Scientist: The target is YcgZ, a two-component-system connector protein from Erwinia. Where does the binder sit on it?

Colleague: On a mostly helical patch with adjoining loops, where hydrophobic and charged side chains lie close together. Every structure and outcome here is a computer prediction, with nothing measured in a lab.

Scientist: The target sequence is: MRQDNFDTQTADMSLYFGAHDAAVPSHQETLGEVVMEILKSGMTVNRQSICAKLLSRLADVSEPDLEKHHHELIAMLFGRES

The starting binder, an antibody Fv, is: VH: QVQLVQSGAEVKKPGASVKVSCKASGYNFLRASMHWVRQAPGQGLEWMGRITVEYGLIKYAPRLQDRVTMTRDTSTSTVYMELSSLRSEDTAVYYCARYDIDRESELDVWGQGTTVTVSS VL: DVVMTQSPLSLPVTLGQPASISCKSSQSLVSSNGSNTLNWFQQRPGQSPRRLIYKVSNRDSGVPDRFSGSGSGTDFTLKISRVEAEDVGVYYCMQWTSGPYTFGQGTRLEIK

I number each chain sequentially, marking binder residues HC for heavy chain or LC for light chain. Unmarked residues are the target's. What touches what at the start?

Colleague: HC Y55 and HC L57 cover a hydrophobic patch around L58, and HC E54 pairs with R80. HC Y99, HC E106 and LC W96 surround P64. The two chains also hydrogen-bond along the stretch from L58 to E67.

Scientist: Is HC L57F/LC N33D likely to hurt the interaction?

Colleague: Yes, it likely hurts. HC L57 rests against L58 and A59, while LC N33 touches A23 and V24 and hydrogen-bonds to D65. The new design has no reliable pose. Aspartate may repel D65, or phenylalanine may be too bulky.

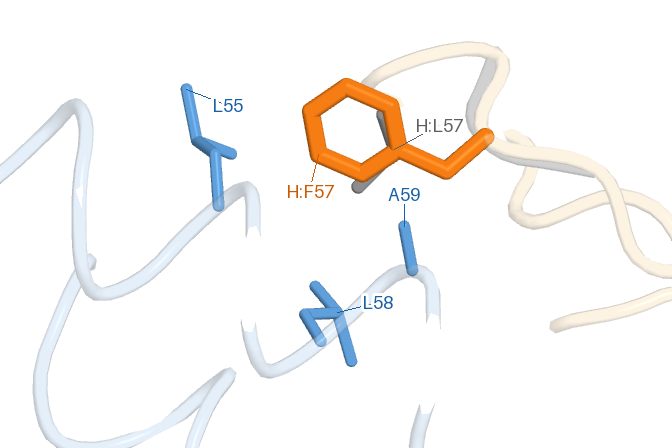
HC L57F is overlaid on the earlier pose, with the old side chain gray, the new one orange, and target L55, L58 and A59 blue. The close-ups each come from a single predicted structure, whose polar contacts are dashed; the text counts only contacts that most of the models share.

Scientist: Tell me plainly whether HC R31L/LC K55N helps or harms binding.

Colleague: It harms it, by prediction. HC R31 only grazes S82, but LC K55 forms a salt bridge with D65. The new contacts are uncertain, though losing that charge pair is a plausible cost.

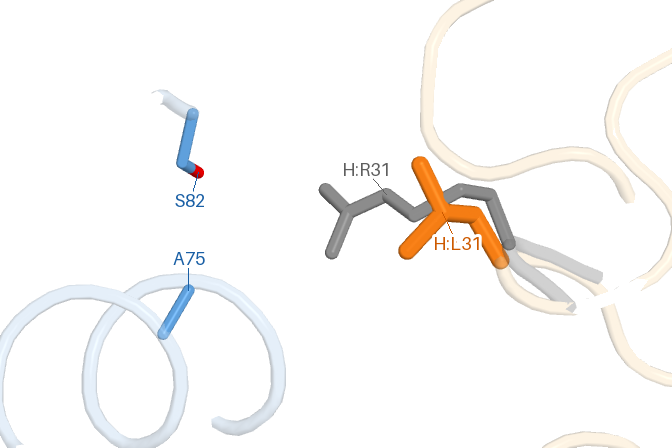
HC R31L is overlaid on the earlier pose near target A75 and S82.

Scientist: Would HC Y55V/LC S98L hurt how the binder sticks?

Colleague: Yes, it's predicted to hurt. HC Y55, in CDR-H2, lies against L55, L58, H71 and I74 and hydrogen-bonds to R80, whereas LC S98 just brushes S62. This design can't be placed confidently, but valine is probably too small to cover the ring's patch.

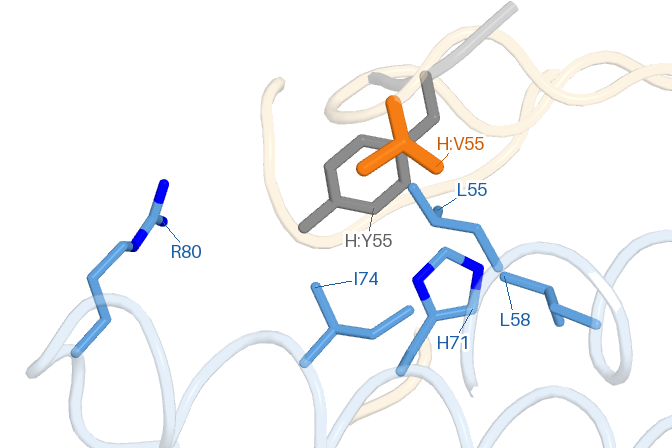
HC Y55V is shown with target L55, L58, H71, I74 and R80.

Scientist: Does HC D102E weaken binding?

Colleague: Yes, in the prediction it does. This CDR-H3 aspartate hardly reaches K68, and glutamate keeps the charge while adding one carbon. With no dependable new pose, the contacts don't explain the loss.

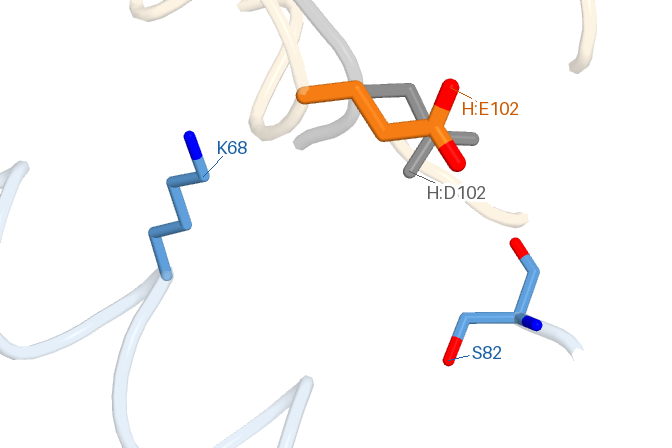
HC D102E is shown with target K68 and S82.

Scientist: Is HC S33H/HC L57I expected to increase affinity?

Colleague: No, a decrease is expected. HC S33 hydrogen-bonds to E67, and HC L57 meets L58 and A59. The new arrangement is unresolved. Histidine may crowd the serine's space, or isoleucine's branching near the backbone may fit less well.

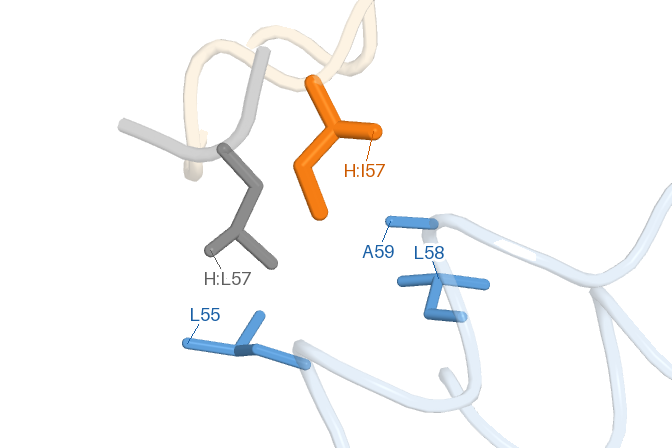
HC L57I is shown with target L55, L58 and A59.

Scientist: What's your best estimate for HC R50L/LC T97Y: does it strengthen, weaken or preserve binding?

Colleague: It weakens it, by this estimate. HC R50 hydrogen-bonds to the backbone of L58 and V61, while LC T97 skims S62 and E63. No trustworthy pose emerges, but a leucine side chain cannot supply the arginine's bonds.

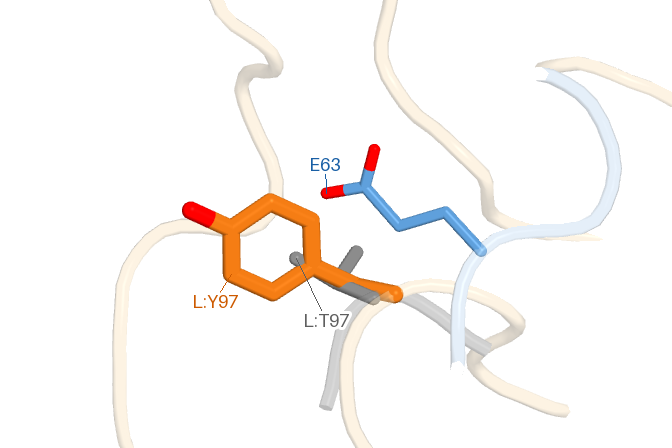
LC T97Y is overlaid on the earlier pose beside target E63.

Scientist: Is HC E54R/HC E104T/LC T37Y likely to hurt the interaction?

Colleague: Yes, it likely does, so the starting binder remains the working design. Arginine replaces HC E54, the salt-bridge partner of R80, and may cause repulsion. That could outweigh any relief from removing HC E104's negative charge near D65. LC T37 has no stable contact beforehand, and the replacements' positions are uncertain.

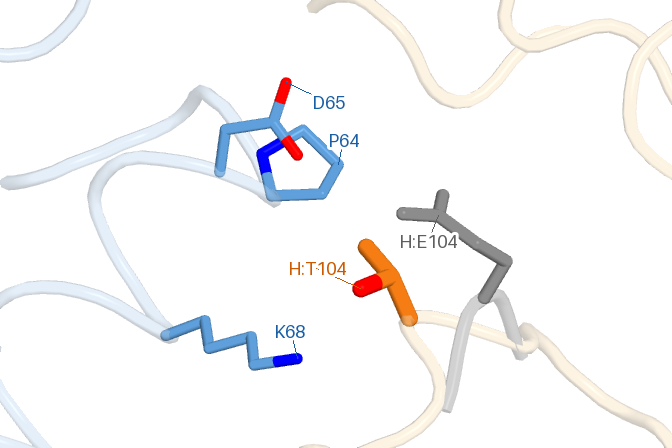
HC E104T is shown with target P64, D65 and K68.

Scientist: Does HC T52I/LC T37Y/LC T97F help or harm binding?

Colleague: It helps, by prediction, and this becomes the working design. HC T52 only grazes E67 and H71, but isoleucine settles against L58 and E67. LC Y37 reaches P64 and hydrogen-bonds to D65, while LC F97 stays marginal near S62 and E63. Nearby, LC S32 gains contact with A23 and LC N33 loses V24. The larger side chains at HC 52 and LC 37 plausibly fill gaps, though neither mutation is isolated.

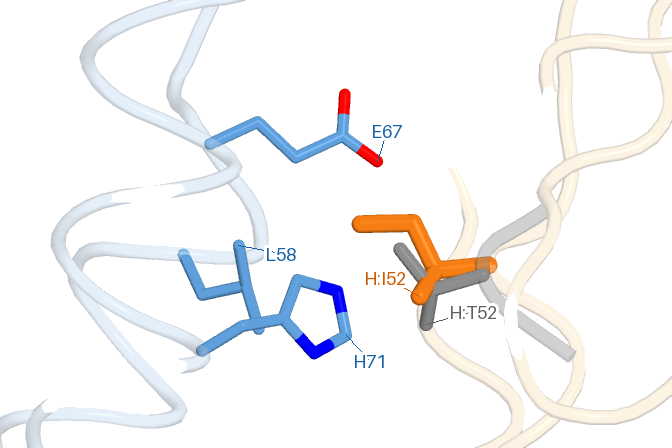
HC T52I is shown with target L58, E67 and H71.

Scientist: On this background, would HC D102E hurt how the binder sticks?

Colleague: Yes, it's predicted to hurt. The aspartate has no stable contact here, while glutamate makes a backbone hydrogen bond to K68. HC Y55 also picks up a bond to R80, but HC I101 loses its packing against E67. Those exchanges don't clearly explain the decline.

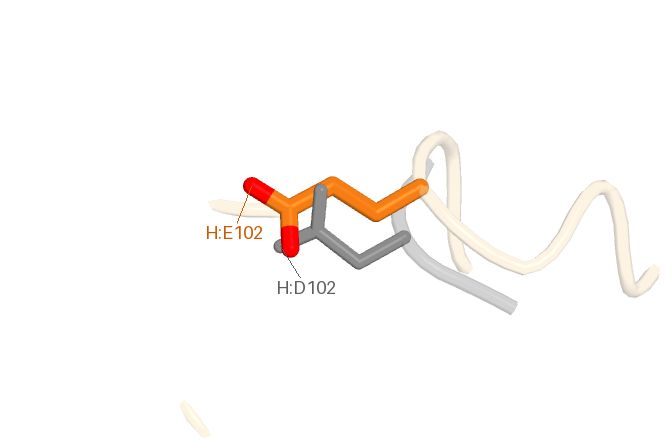
HC D102E is shown with the old binder overlaid on the new pose and no target residue close enough to draw.

Scientist: Does LC S35N weaken binding?

Colleague: No, predicted binding looks about the same. This CDR-L1 serine has no lasting contact, and asparagine merely brushes D65, probably too lightly to matter. The working design keeps serine.

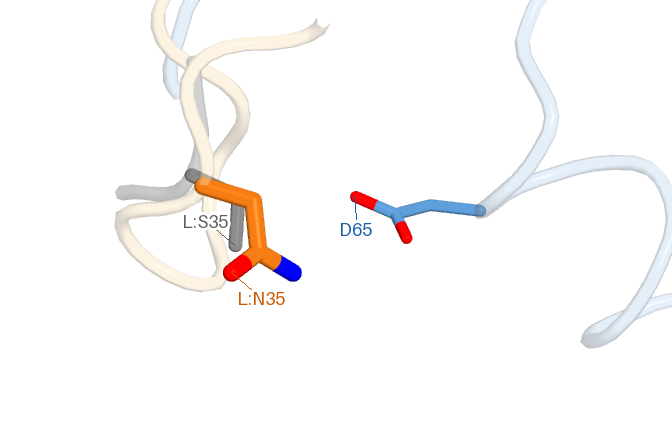
LC S35N is shown near target D65, with the old binder overlaid on the new pose.

Scientist: Is HC I52T/HC Y99I/LC F97Y expected to increase affinity?

Colleague: No, a large decrease is expected. HC I52 sits against L58 and E67, HC Y99 against P64 and E67, and LC F97 lightly meets S62 and E63. There is no reliable new pose. Shrinking both heavy-chain residues may hollow out the packing around E67, although the three effects can't be separated.

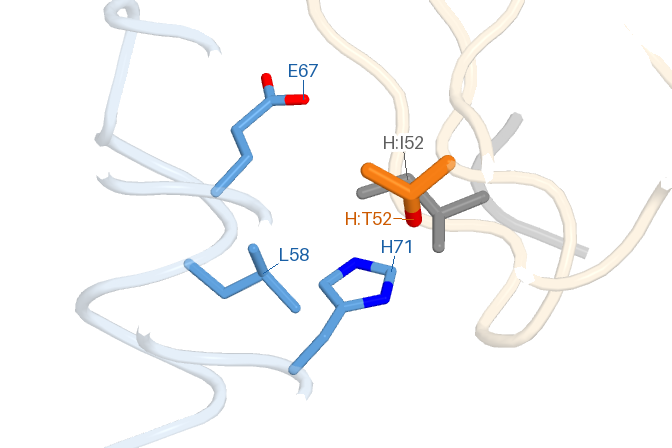
HC I52T is shown with target L58, E67 and H71.

Scientist: By your estimate, does HC R31K/LC S31E strengthen, weaken or preserve binding?

Colleague: It weakens it, as computed. Lysine loses HC R31's faint contact with H71, while LC E31 gains packing against A23 where serine has no regular partner. The contacts offer little explanation, though another negative charge near the acidic E63 and D65 may be unfavorable.

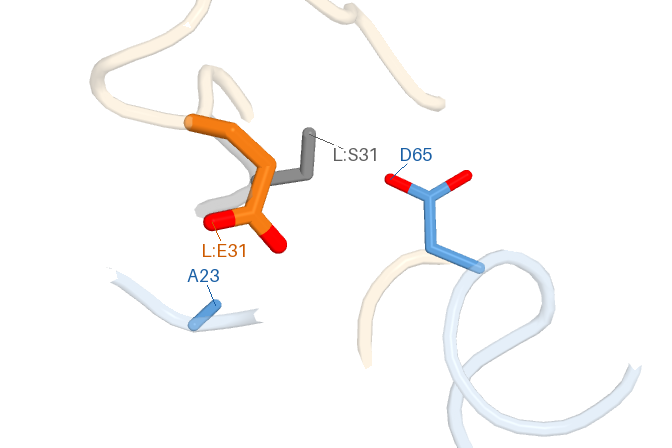
LC S31E is shown near target A23 and D65, with the old binder overlaid on the new pose.

Scientist: Is HC E106Q/LC W96G likely to hurt the interaction?

Colleague: No, it's predicted to help, and both mutations join the working design. Glutamine keeps HC E106's packing against P64, while glycine trades LC W96's packing there for a light touch on S62 and P64. Elsewhere, HC D102 gains a backbone hydrogen bond to K68, LC N33 gains one to D65, and LC S32 reaches V24, though LC Y37 loses its bond to D65. Removing bulk may let the loops settle, and removing a negative charge may suit this acidic stretch. Either could be responsible.

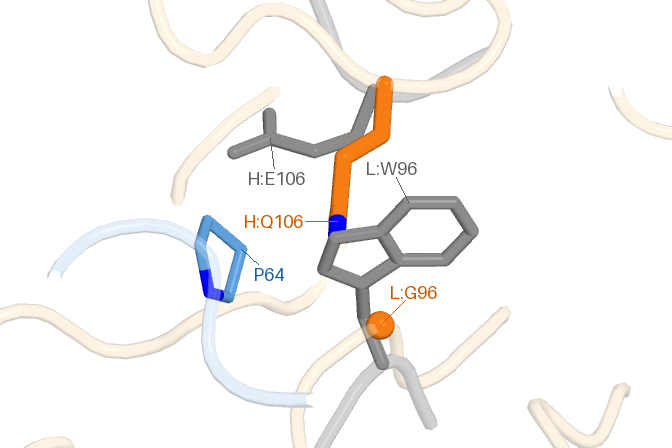
HC E106Q and LC W96G are shown with target P64.

Scientist: Tell me whether HC L30T helps or harms binding.

Colleague: Neither, really, in the prediction. Both leucine and threonine lack a consistent target contact at this CDR-H1 position, so the working design keeps leucine.

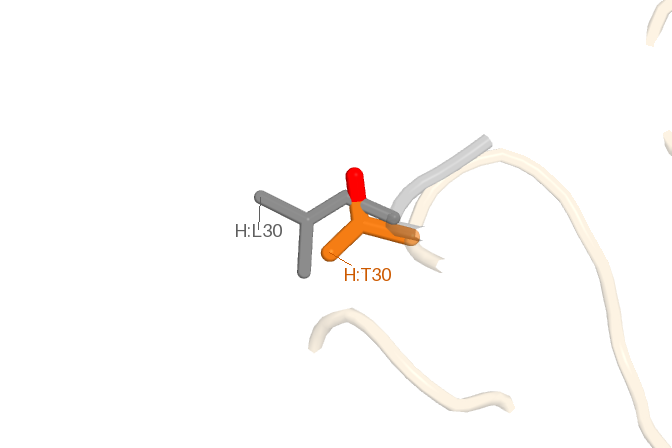
HC L30T is shown with no target residue close enough to draw.

Scientist: Would HC R50L/HC Y55F/LC Y101D hurt how the binder sticks?

Colleague: Yes, it's predicted to hurt badly. In the working design, HC R50 hydrogen-bonds to the backbone of A59 and V61, LC Y101 to the backbone of S62, and HC Y55 to R80. The new pose is uncertain. Phenylalanine could preserve the ring's packing, but all three original bonding groups disappear, and aspartate brings negative charge toward an acidic loop. Those costs may add up.

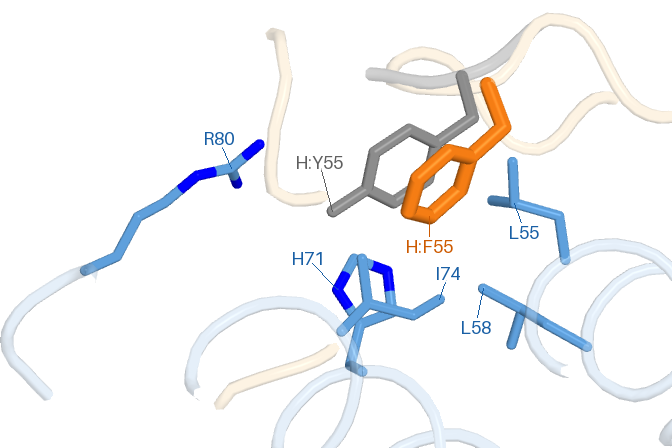
HC Y55F is overlaid on the earlier pose with target L55, L58, H71, I74 and R80.

Scientist: Does LC F97I weaken binding?

Colleague: No, it strengthens predicted binding and enters the working design. By now this CDR-L3 phenylalanine rests against E63, and isoleucine does too. The gain belongs to this mutation alone, but the unchanged contact doesn't explain it. A compact hydrophobic side chain may simply fit more easily.

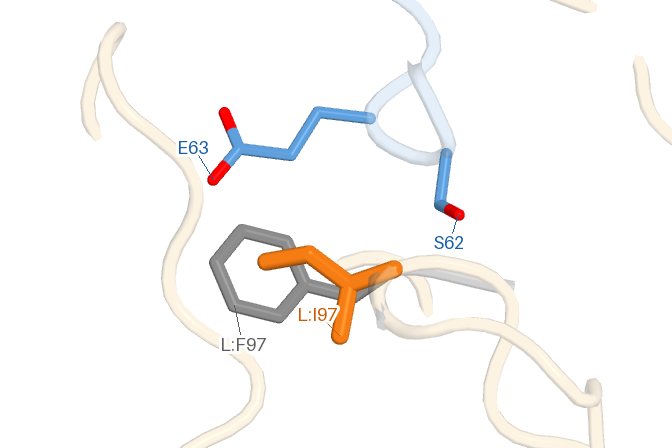
LC F97I is shown with target S62 and E63.

Scientist: With that in place, is HC D102E expected to increase affinity?

Colleague: No, essentially no change is expected, so aspartate stays. Both residues make a backbone hydrogen bond to K68. HC I101 gains packing against E67 and K68 while HC S33 loses its bond to E67, and these shifts may cancel.

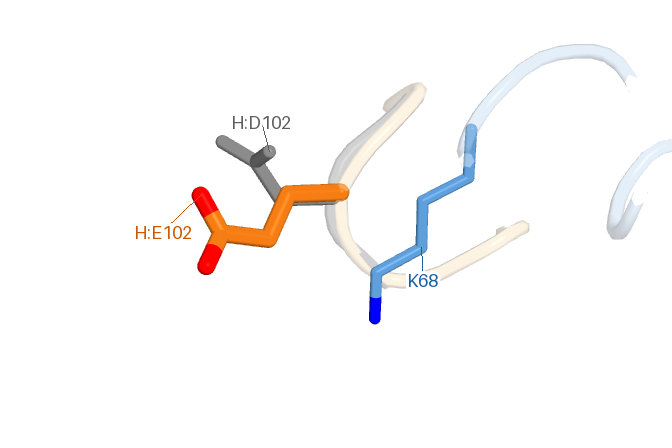
HC D102E is shown with target K68.

Scientist: Which design is best overall?

Colleague: The one carrying HC T52I/HC E106Q/LC T37Y/LC W96G/LC T97I. Its predicted binding is far better than the starting binder's, with moderate confidence in the modelled interface.

Its sequence is: VH: QVQLVQSGAEVKKPGASVKVSCKASGYNFLRASMHWVRQAPGQGLEWMGRIIVEYGLIKYAPRLQDRVTMTRDTSTSTVYMELSSLRSEDTAVYYCARYDIDRESQLDVWGQGTTVTVSS VL: DVVMTQSPLSLPVTLGQPASISCKSSQSLVSSNGSNYLNWFQQRPGQSPRRLIYKVSNRDSGVPDRFSGSGSGTDFTLKISRVEAEDVGVYYCMQGISGPYTFGQGTRLEIK

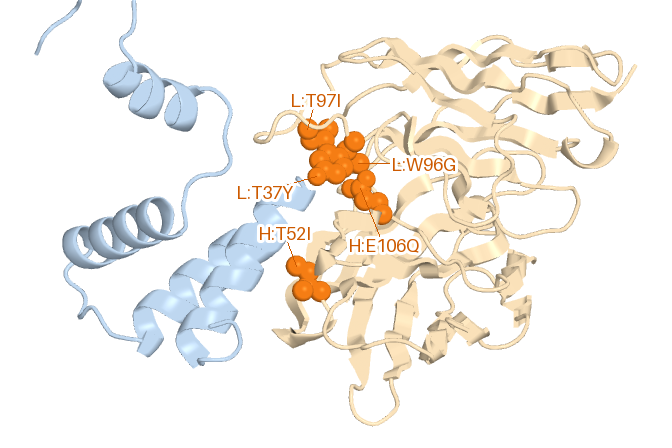
The final complex shows the target in pale blue and the binder in pale orange, with side chains that differ from the start as orange spheres.

Scientist: So what does this target want from a binder?

Colleague: The predictions favor hydrophobic cover around L58, from HC I52, HC L57 and the broad ring of HC Y55. Around P64 they favor tyrosines at HC 99 and LC 37, with neutral HC Q106 and tiny LC G96 taken as a pair. Beside E63, isoleucine is preferred to phenylalanine at LC 97.

They also favor keeping the polar network. HC R50, HC K59 and LC Y101 hydrogen-bond to the target backbone from A59 to S62. HC S33 bonds to E67, HC E54 pairs with R80, and LC S31, LC S32 and LC N33 offer small, neutral partners to E63 and D65.

They disfavor designs that shrink the heavy-chain tyrosines, remove backbone-binding side chains or salt bridges, or add acidic residues near E63 and D65. Lengthening HC D102 to glutamate brings no predicted gain on any background tried. Most of these preferences come from combined mutations, so they apply more firmly to the combinations than to any one residue.